# Shaping a minibinder against a PadR family regulator

The surface covered by the binder combines a helical face, which carries aromatic and positively charged side chains, with a neighbouring pair of strands and their connecting loop. It belongs to a PadR family transcriptional regulator from Chloroflexota, and the sequence shown may be a single domain of that protein. All structures and binding effects here are computed, and only experiments could confirm them.

Target: MSKRRLPLEQTLLGFLMQEPMHGYDMHQQVEAELGQVWYMGISNIYGALKRLEQSDQVESTLVPQEGRPPRKVYQITPAGEQSFMDWLRQPVPVIREMRVEFPTKLYFFRALDLQGVDDLITAQEAVCREHVERLEHKAAQCAPHDINQLVFDFRRRQIEAIIDWLPTCGEEI

Starting design, a 75-residue minibinder: MPRKLTDEEVDKIVERIEKIIRENPGMSKNEFGSFIDYIMDSIPDFKNPDEIARMVDRAFREYERAQEERRRRRR

Helix 2 of the binder runs from target Y24, past Y46, to the strands bearing R71, K72 and Y74. The binder's next loop meets target Q54, and helix 3 lies along the target helix that presents I42, S43, Y46 and K50. Each round makes replacements in the binder and compares the variant with the parent, the best design up to that point.

## Helix 2 and the target's tyrosines

Round 1 tests K29Y+D37F. Binder K29 rests on target Y24, while D37 packs against target Y46, K72 and Y74, forms salt bridges with K50 and K72, and hydrogen-bonds to Y74. The variant scores far below the parent and has no reliable pose. Phenylalanine cannot reproduce the aspartate's polar bonds, which is a plausible cost, although the tyrosine may also contribute.

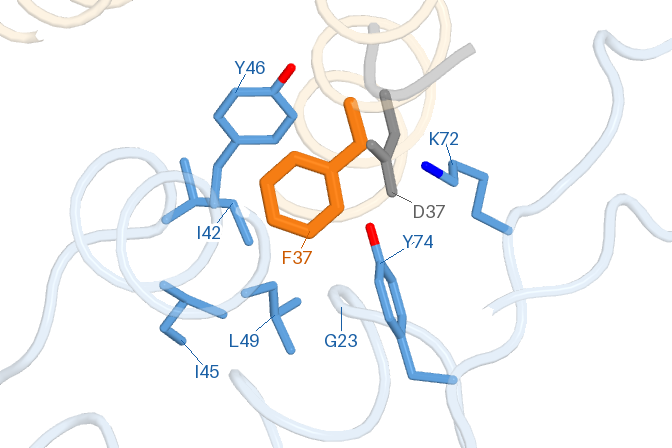
The D37F replacement near target Y46, K72 and Y74, with the old side chain in gray, the new one in orange and target residues in blue. Each close-up shows one of several predicted models, with close polar atoms joined by dashes; the description keeps to bonds found in a majority of the models.

Round 2 introduces G33P, at a helix 2 glycine whose backbone hydrogen-bonds to target Y46. Predicted affinity is much lower, and the complex cannot be modelled with confidence. Proline lacks the amide hydrogen that a helix needs and adds a ring where there was no side chain, so distortion or crowding is likely.

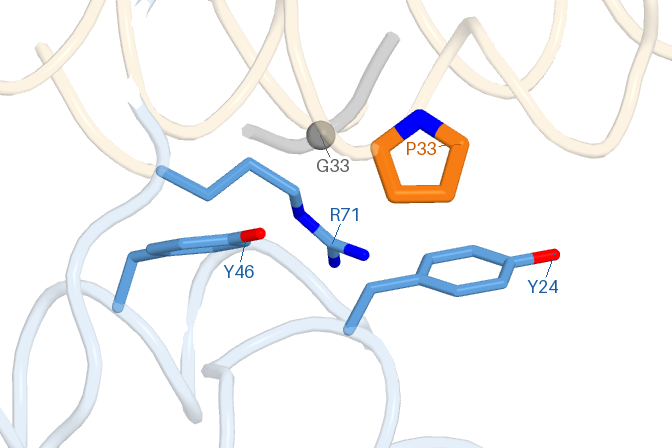
G33P with target Y24, Y46 and R71.

In round 3, E31L+D37N replaces the binder glutamate paired with target R68 and the aspartate paired with target K50 and K72. This variant badly underperforms in silico, with no dependable placement on the target. Asparagine keeps roughly the shape of aspartate, so lost negative charge beside a basic surface is a reasonable explanation, but the two replacements cannot be separated.

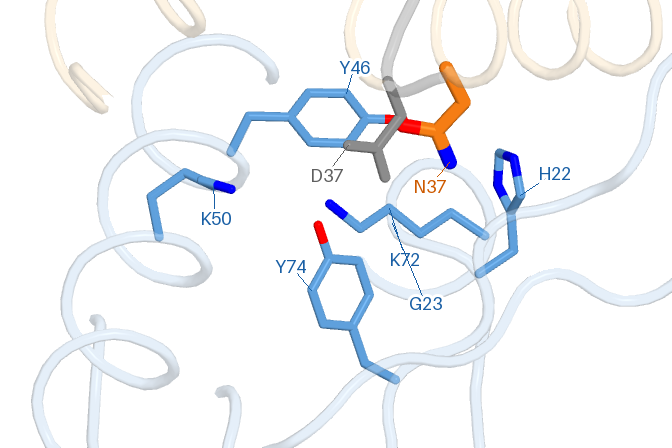
D37N among target Y46, K50, K72 and Y74.

## The connecting loop and helix 3

Round 4 makes K47P in the binder loop, where the lysine's backbone hydrogen-bonds to target Q54. The replacement is predicted to be strongly deleterious. No convincing pose emerges, perhaps because proline restricts the backbone that presents this bond.

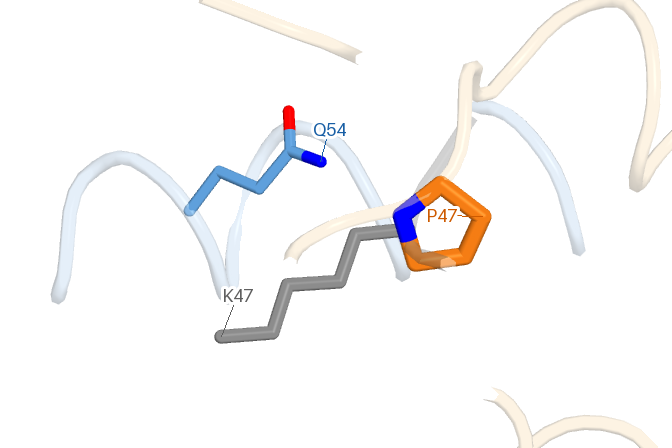
K47P beside target Q54.

Round 5 tests I52V, shortening a helix 3 side chain that packs on target K50. The variant outperforms the parent in silico and takes its place. V52 keeps the contact with target K50 and also meets Y46. Losing one methylene group may let the helices settle together while preserving a nonpolar surface against the lysine's stem.

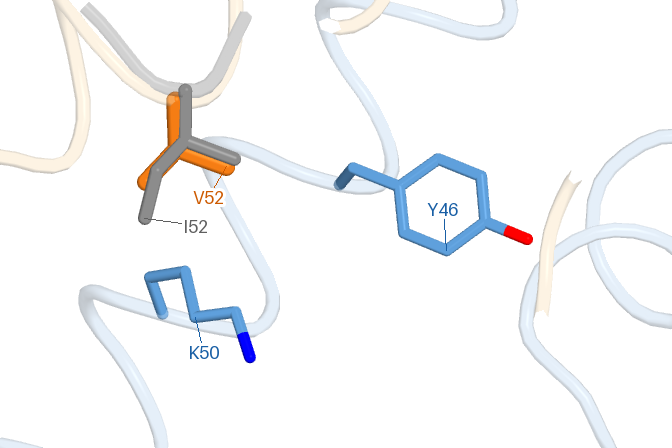
I52V with target Y46 and K50.

## Polar contacts and packing along the helices

Round 6 combines N30G+D37Q. In this parent, binder N30 packs on target H22 and Y24 and hydrogen-bonds to D25 and R71, while D37 retains its original contacts. Predicted affinity is lower. G30 only grazes target Y24, and Q37 keeps the hydrogen bond to Y74 and packing on Y46 and K72, but forms no salt bridges. Binder Y38 moves from target L62 to P69, and binder F60 leaves target Y24. The missing polar bonds at either replaced position could explain the decline.

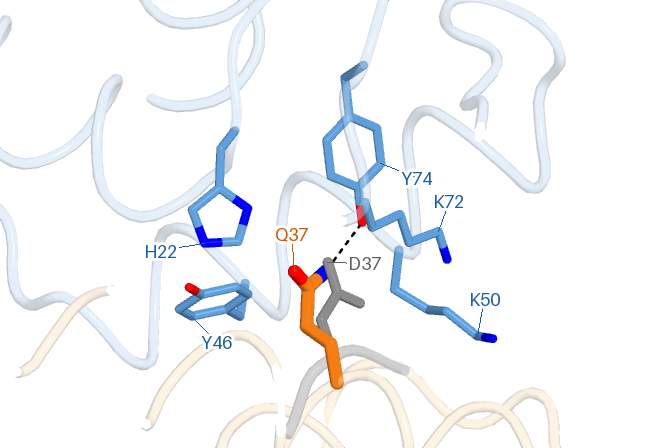
D37Q near target Y46, K50, K72 and Y74.

Round 7 applies P49D+V56F to helix 3. Binder P49 nestles against target G47, K50, R51 and Q54, and V56 against S43 and Y46. The pair scores well below the parent, leaving the pose uncertain. Aspartate might seem suited to the nearby positive charges, but it gives up the proline's compact packing surface. Phenylalanine may also be too large for the valine's space.

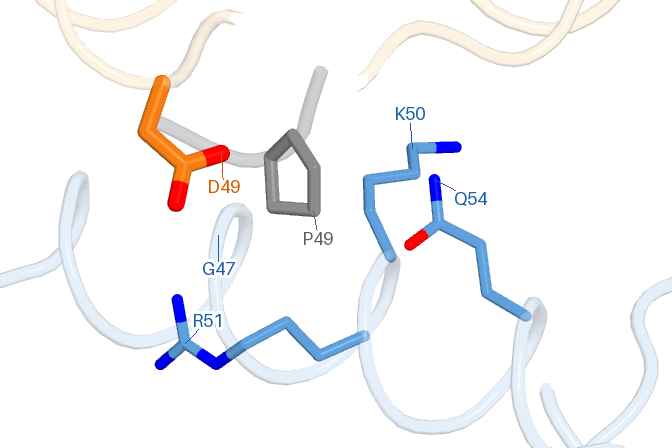
P49D laid onto the parent's pose, with target G47, K50, R51 and Q54.

Round 8 tries G33P in the V52 background, where the glycine only brushes target Y46. The variant falls far below the parent in silico and lacks a trustworthy pose. With so little direct contact to lose, a disturbance of helix 2 is the likelier cause.

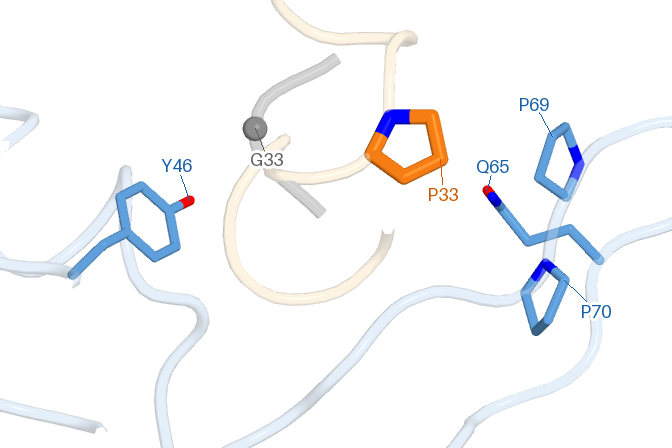
G33P laid onto the parent's pose, with target Y46, Q65, P69 and P70.

In round 9, N30E+S34A alters the binder asparagine bonded to target D25 and R71, along with a serine that packs on R71. Predicted affinity drops sharply, and the binder adopts a different pose. A34 still meets target R71, but E30 finds no lasting partner. Repulsion from target D25 is possible, though the altered pose and paired replacements obscure the cause.

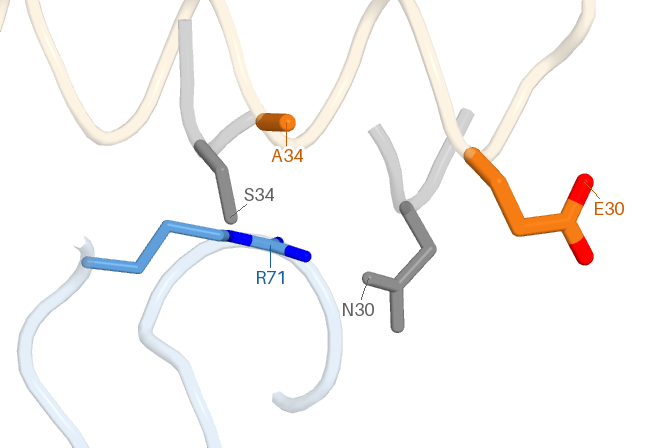
N30E+S34A near target R71, with the parent binder laid onto the variant's pose.

Round 10 tests I36L+F46N, in helix 2 and the following loop. Neither original residue touches the target consistently. The pair is predicted to be beneficial, and this variant becomes the parent. In a shifted pose, L36 packs on target I42 and Y46, while binder N46 lightly touches target Q54. Binder F32 gains target Y24, and D37 gains packing on R71 and a hydrogen bond to the K72 backbone. Binder N30 gives up its hydrogen bonds and its contact with target Y24. Leucine suits a helix and may fit this hydrophobic patch better than isoleucine, but the gain belongs to the pair.

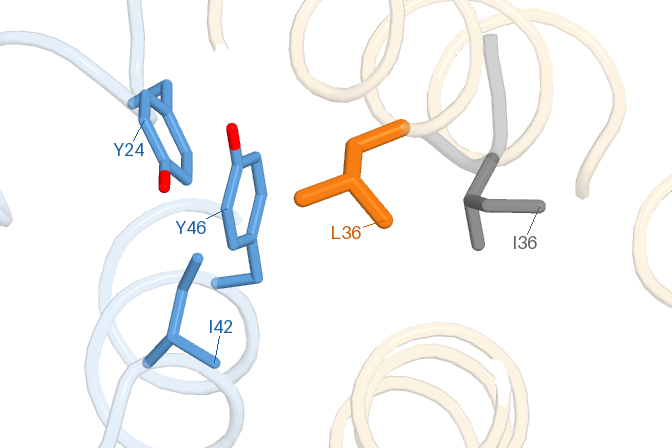
I36L with target Y24, I42 and Y46.

Round 11 places G33P in this shifted interface, where the glycine lies just within reach of target Y24. The variant scores far below its parent, and no pose is well supported. The glycine's neighbour has changed while the penalty persists, which points toward the binder's own backbone geometry.

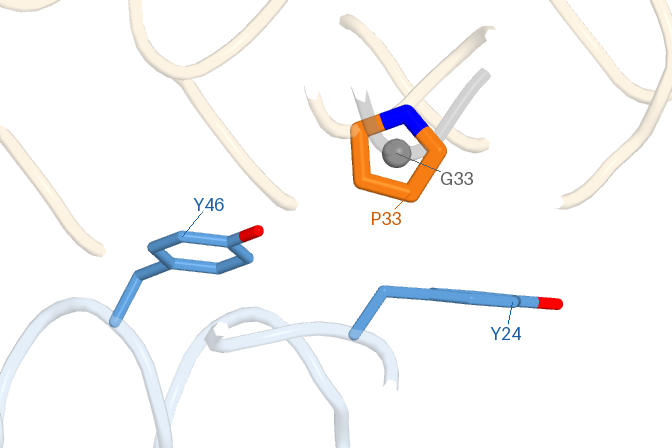
G33P beside target Y24 and Y46.

## The edges of the interface

Round 12 makes the charge-preserving pair K47R+D50E. Binder K47 has its backbone bond to target Q54, and binder D50 forms a salt bridge with target R51. Predicted affinity is much lower. R47 retains the backbone bond, but E50 makes only glancing contact with target R51, and binder M40 loses its packing on target K72. The extra length of glutamate may misplace the charge, although an effect of the arginine cannot be excluded.

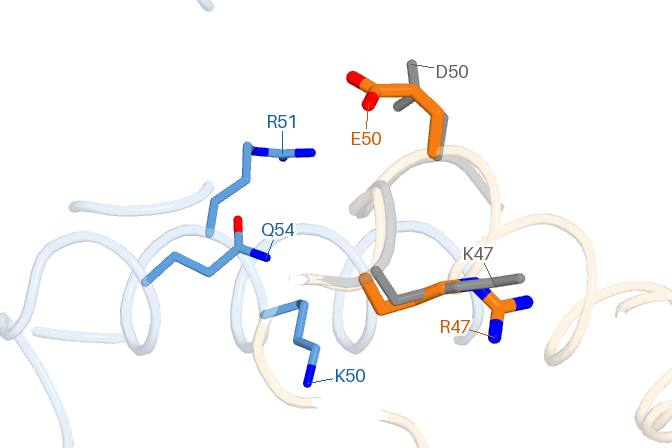
K47R+D50E with target K50, R51 and Q54.

Round 13 reverses a charge with K29E, where the binder lysine lies against target Y24. The replacement is predicted to be neutral, so the parent is retained. E29 still packs on target Y24 and adds a hydrogen bond to Q28. Either side chain can offer its hydrocarbon stem to the ring, and the new bond may do little more than replace one to water.

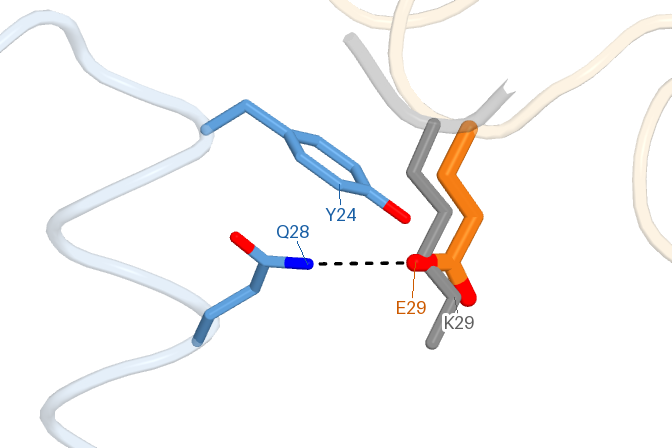
K29E with target Y24 and Q28.

Round 14 tests D41I+F60Y. Binder D41 touches target L62 and forms a salt bridge with K72, while F60 packs on target I42. The variant scores above the parent and is carried forward. I41 trades the salt bridge for packing across target L62, P70 and K72. Y60 remains on target I42, which binder V56 no longer touches. A hydrophobic side chain plausibly suits the leucine, proline and lysine stem around position 41, but the tyrosine's share of the gain is unknown.

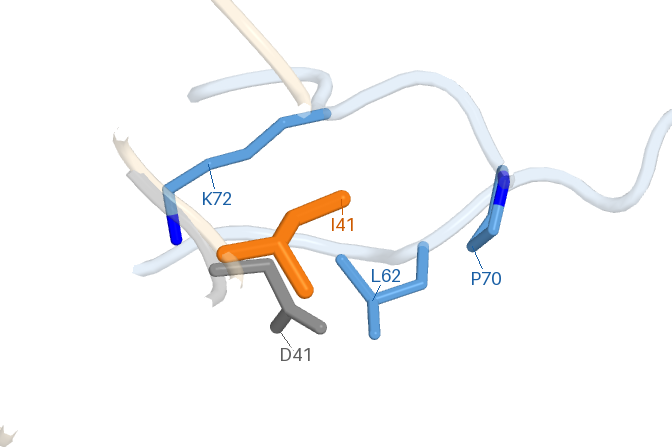
D41I against target L62, P70 and K72.

## Backbone positions facing Q54 and Y24

Round 15 makes K47P in the updated parent, whose K47 backbone still bonds to target Q54. The variant underperforms in silico by a wide margin. P47 only skims target K50 and Q54, and the bond is gone. Binder D45 also loses its backbone bond to Q54, I43 leaves target K50, and D50 loses its salt bridge to target R51. Binder D37 and V52 gain contacts with target Y46, as does V56 with I42, but these apparently cannot offset the disruption around the loop.

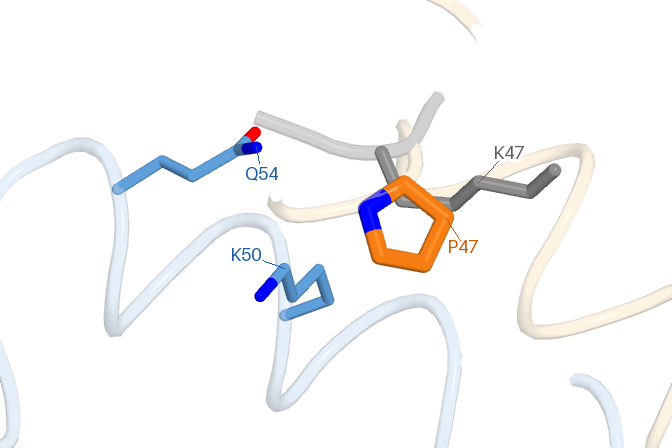
K47P near target K50 and Q54.

Round 16 introduces G33P where the glycine now sits in faint contact with target Y24 and R71. It is predicted to be highly deleterious. P33 packs on target Y24, but binder K29 loses that ring and D37 loses its packing on target K72. Losses one helical turn to either side are consistent with proline disturbing how helix 2 sits.

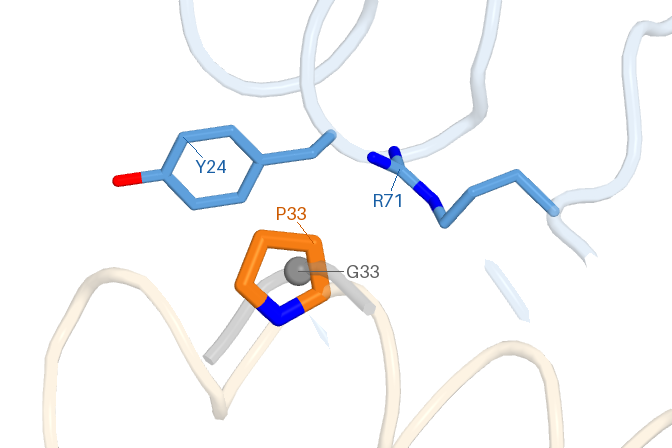
G33P with target Y24 and R71.

Round 17 combines K29E+G33P, replacing the binder lysine on target Y24 and the glycine that grazes Y24 and R71. Predicted affinity is far lower. E29 has no persistent contact, while P33 and L36 meet target Y24 and V56 meets I42. Binder M40 and I43 lose their packing on target K50, and I41 loses K72. Proline is the probable cause, since it was deleterious alone in this parent, whereas K29E was neutral in an earlier one.

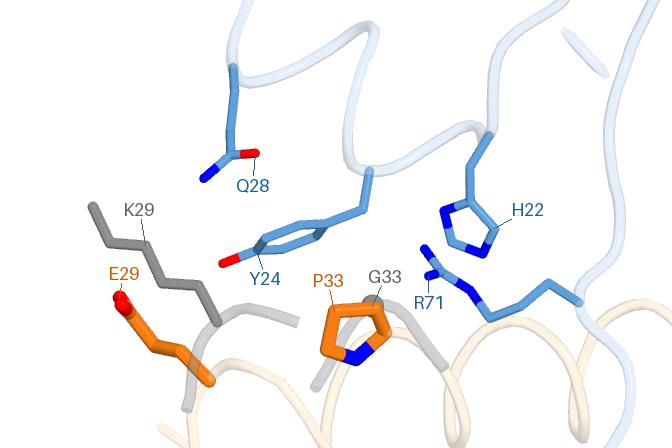
K29E+G33P with target H22, Y24, Q28 and R71.

## The assembled interface

The best design comes from round 14 and carries I36L+D41I+F46N+I52V+F60Y. It scores far above the starting design, and its interface is predicted with confidence.

Final design: MPRKLTDEEVDKIVERIEKIIRENPGMSKNEFGSFLDYIMISIPDNKNPDEVARMVDRAYREYERAQEERRRRRR

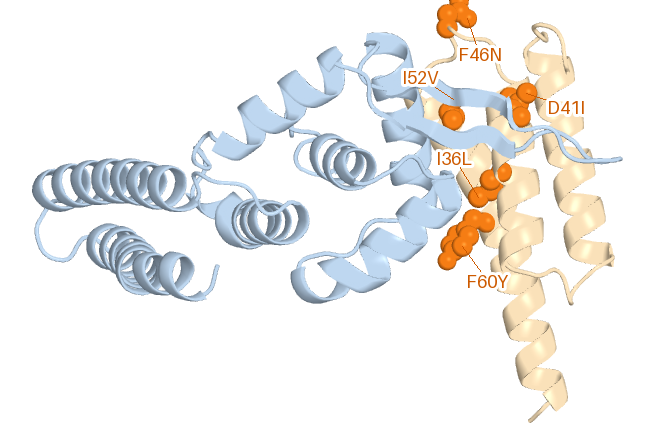
The whole final complex, with the target in pale blue, the binder in pale orange and side chains that differ from the start as orange spheres.

The predictions favor well-fitted hydrophobic packing along both helices. On helix 2, binder L36 covers target I42 and Y46, M40 lies against Y46, K50 and K72, and I41 covers L62, P70 and K72. On helix 3, compact residues P49, V52, A53 and V56 follow the target helix from Q54 to S43, with aromatic Y60 on I42. Of the retained replacements, only I52V was tested alone.

The favored polar contacts come from binder D37, which in the final model pairs with target R71 and bonds to the K72 backbone, and from binder D50, which pairs with target R51. Every variant replacing either aspartate scored lower, though each carried a second replacement, so keeping both is the cautious choice. The same caution applies to P49 and V56. Binder position 29 accepts lysine or glutamate against target Y24. Above all, the predictions favor avoiding proline at binder positions 33 and 47, keeping glycine in helix 2 and a loop whose backbone can bond to target Q54.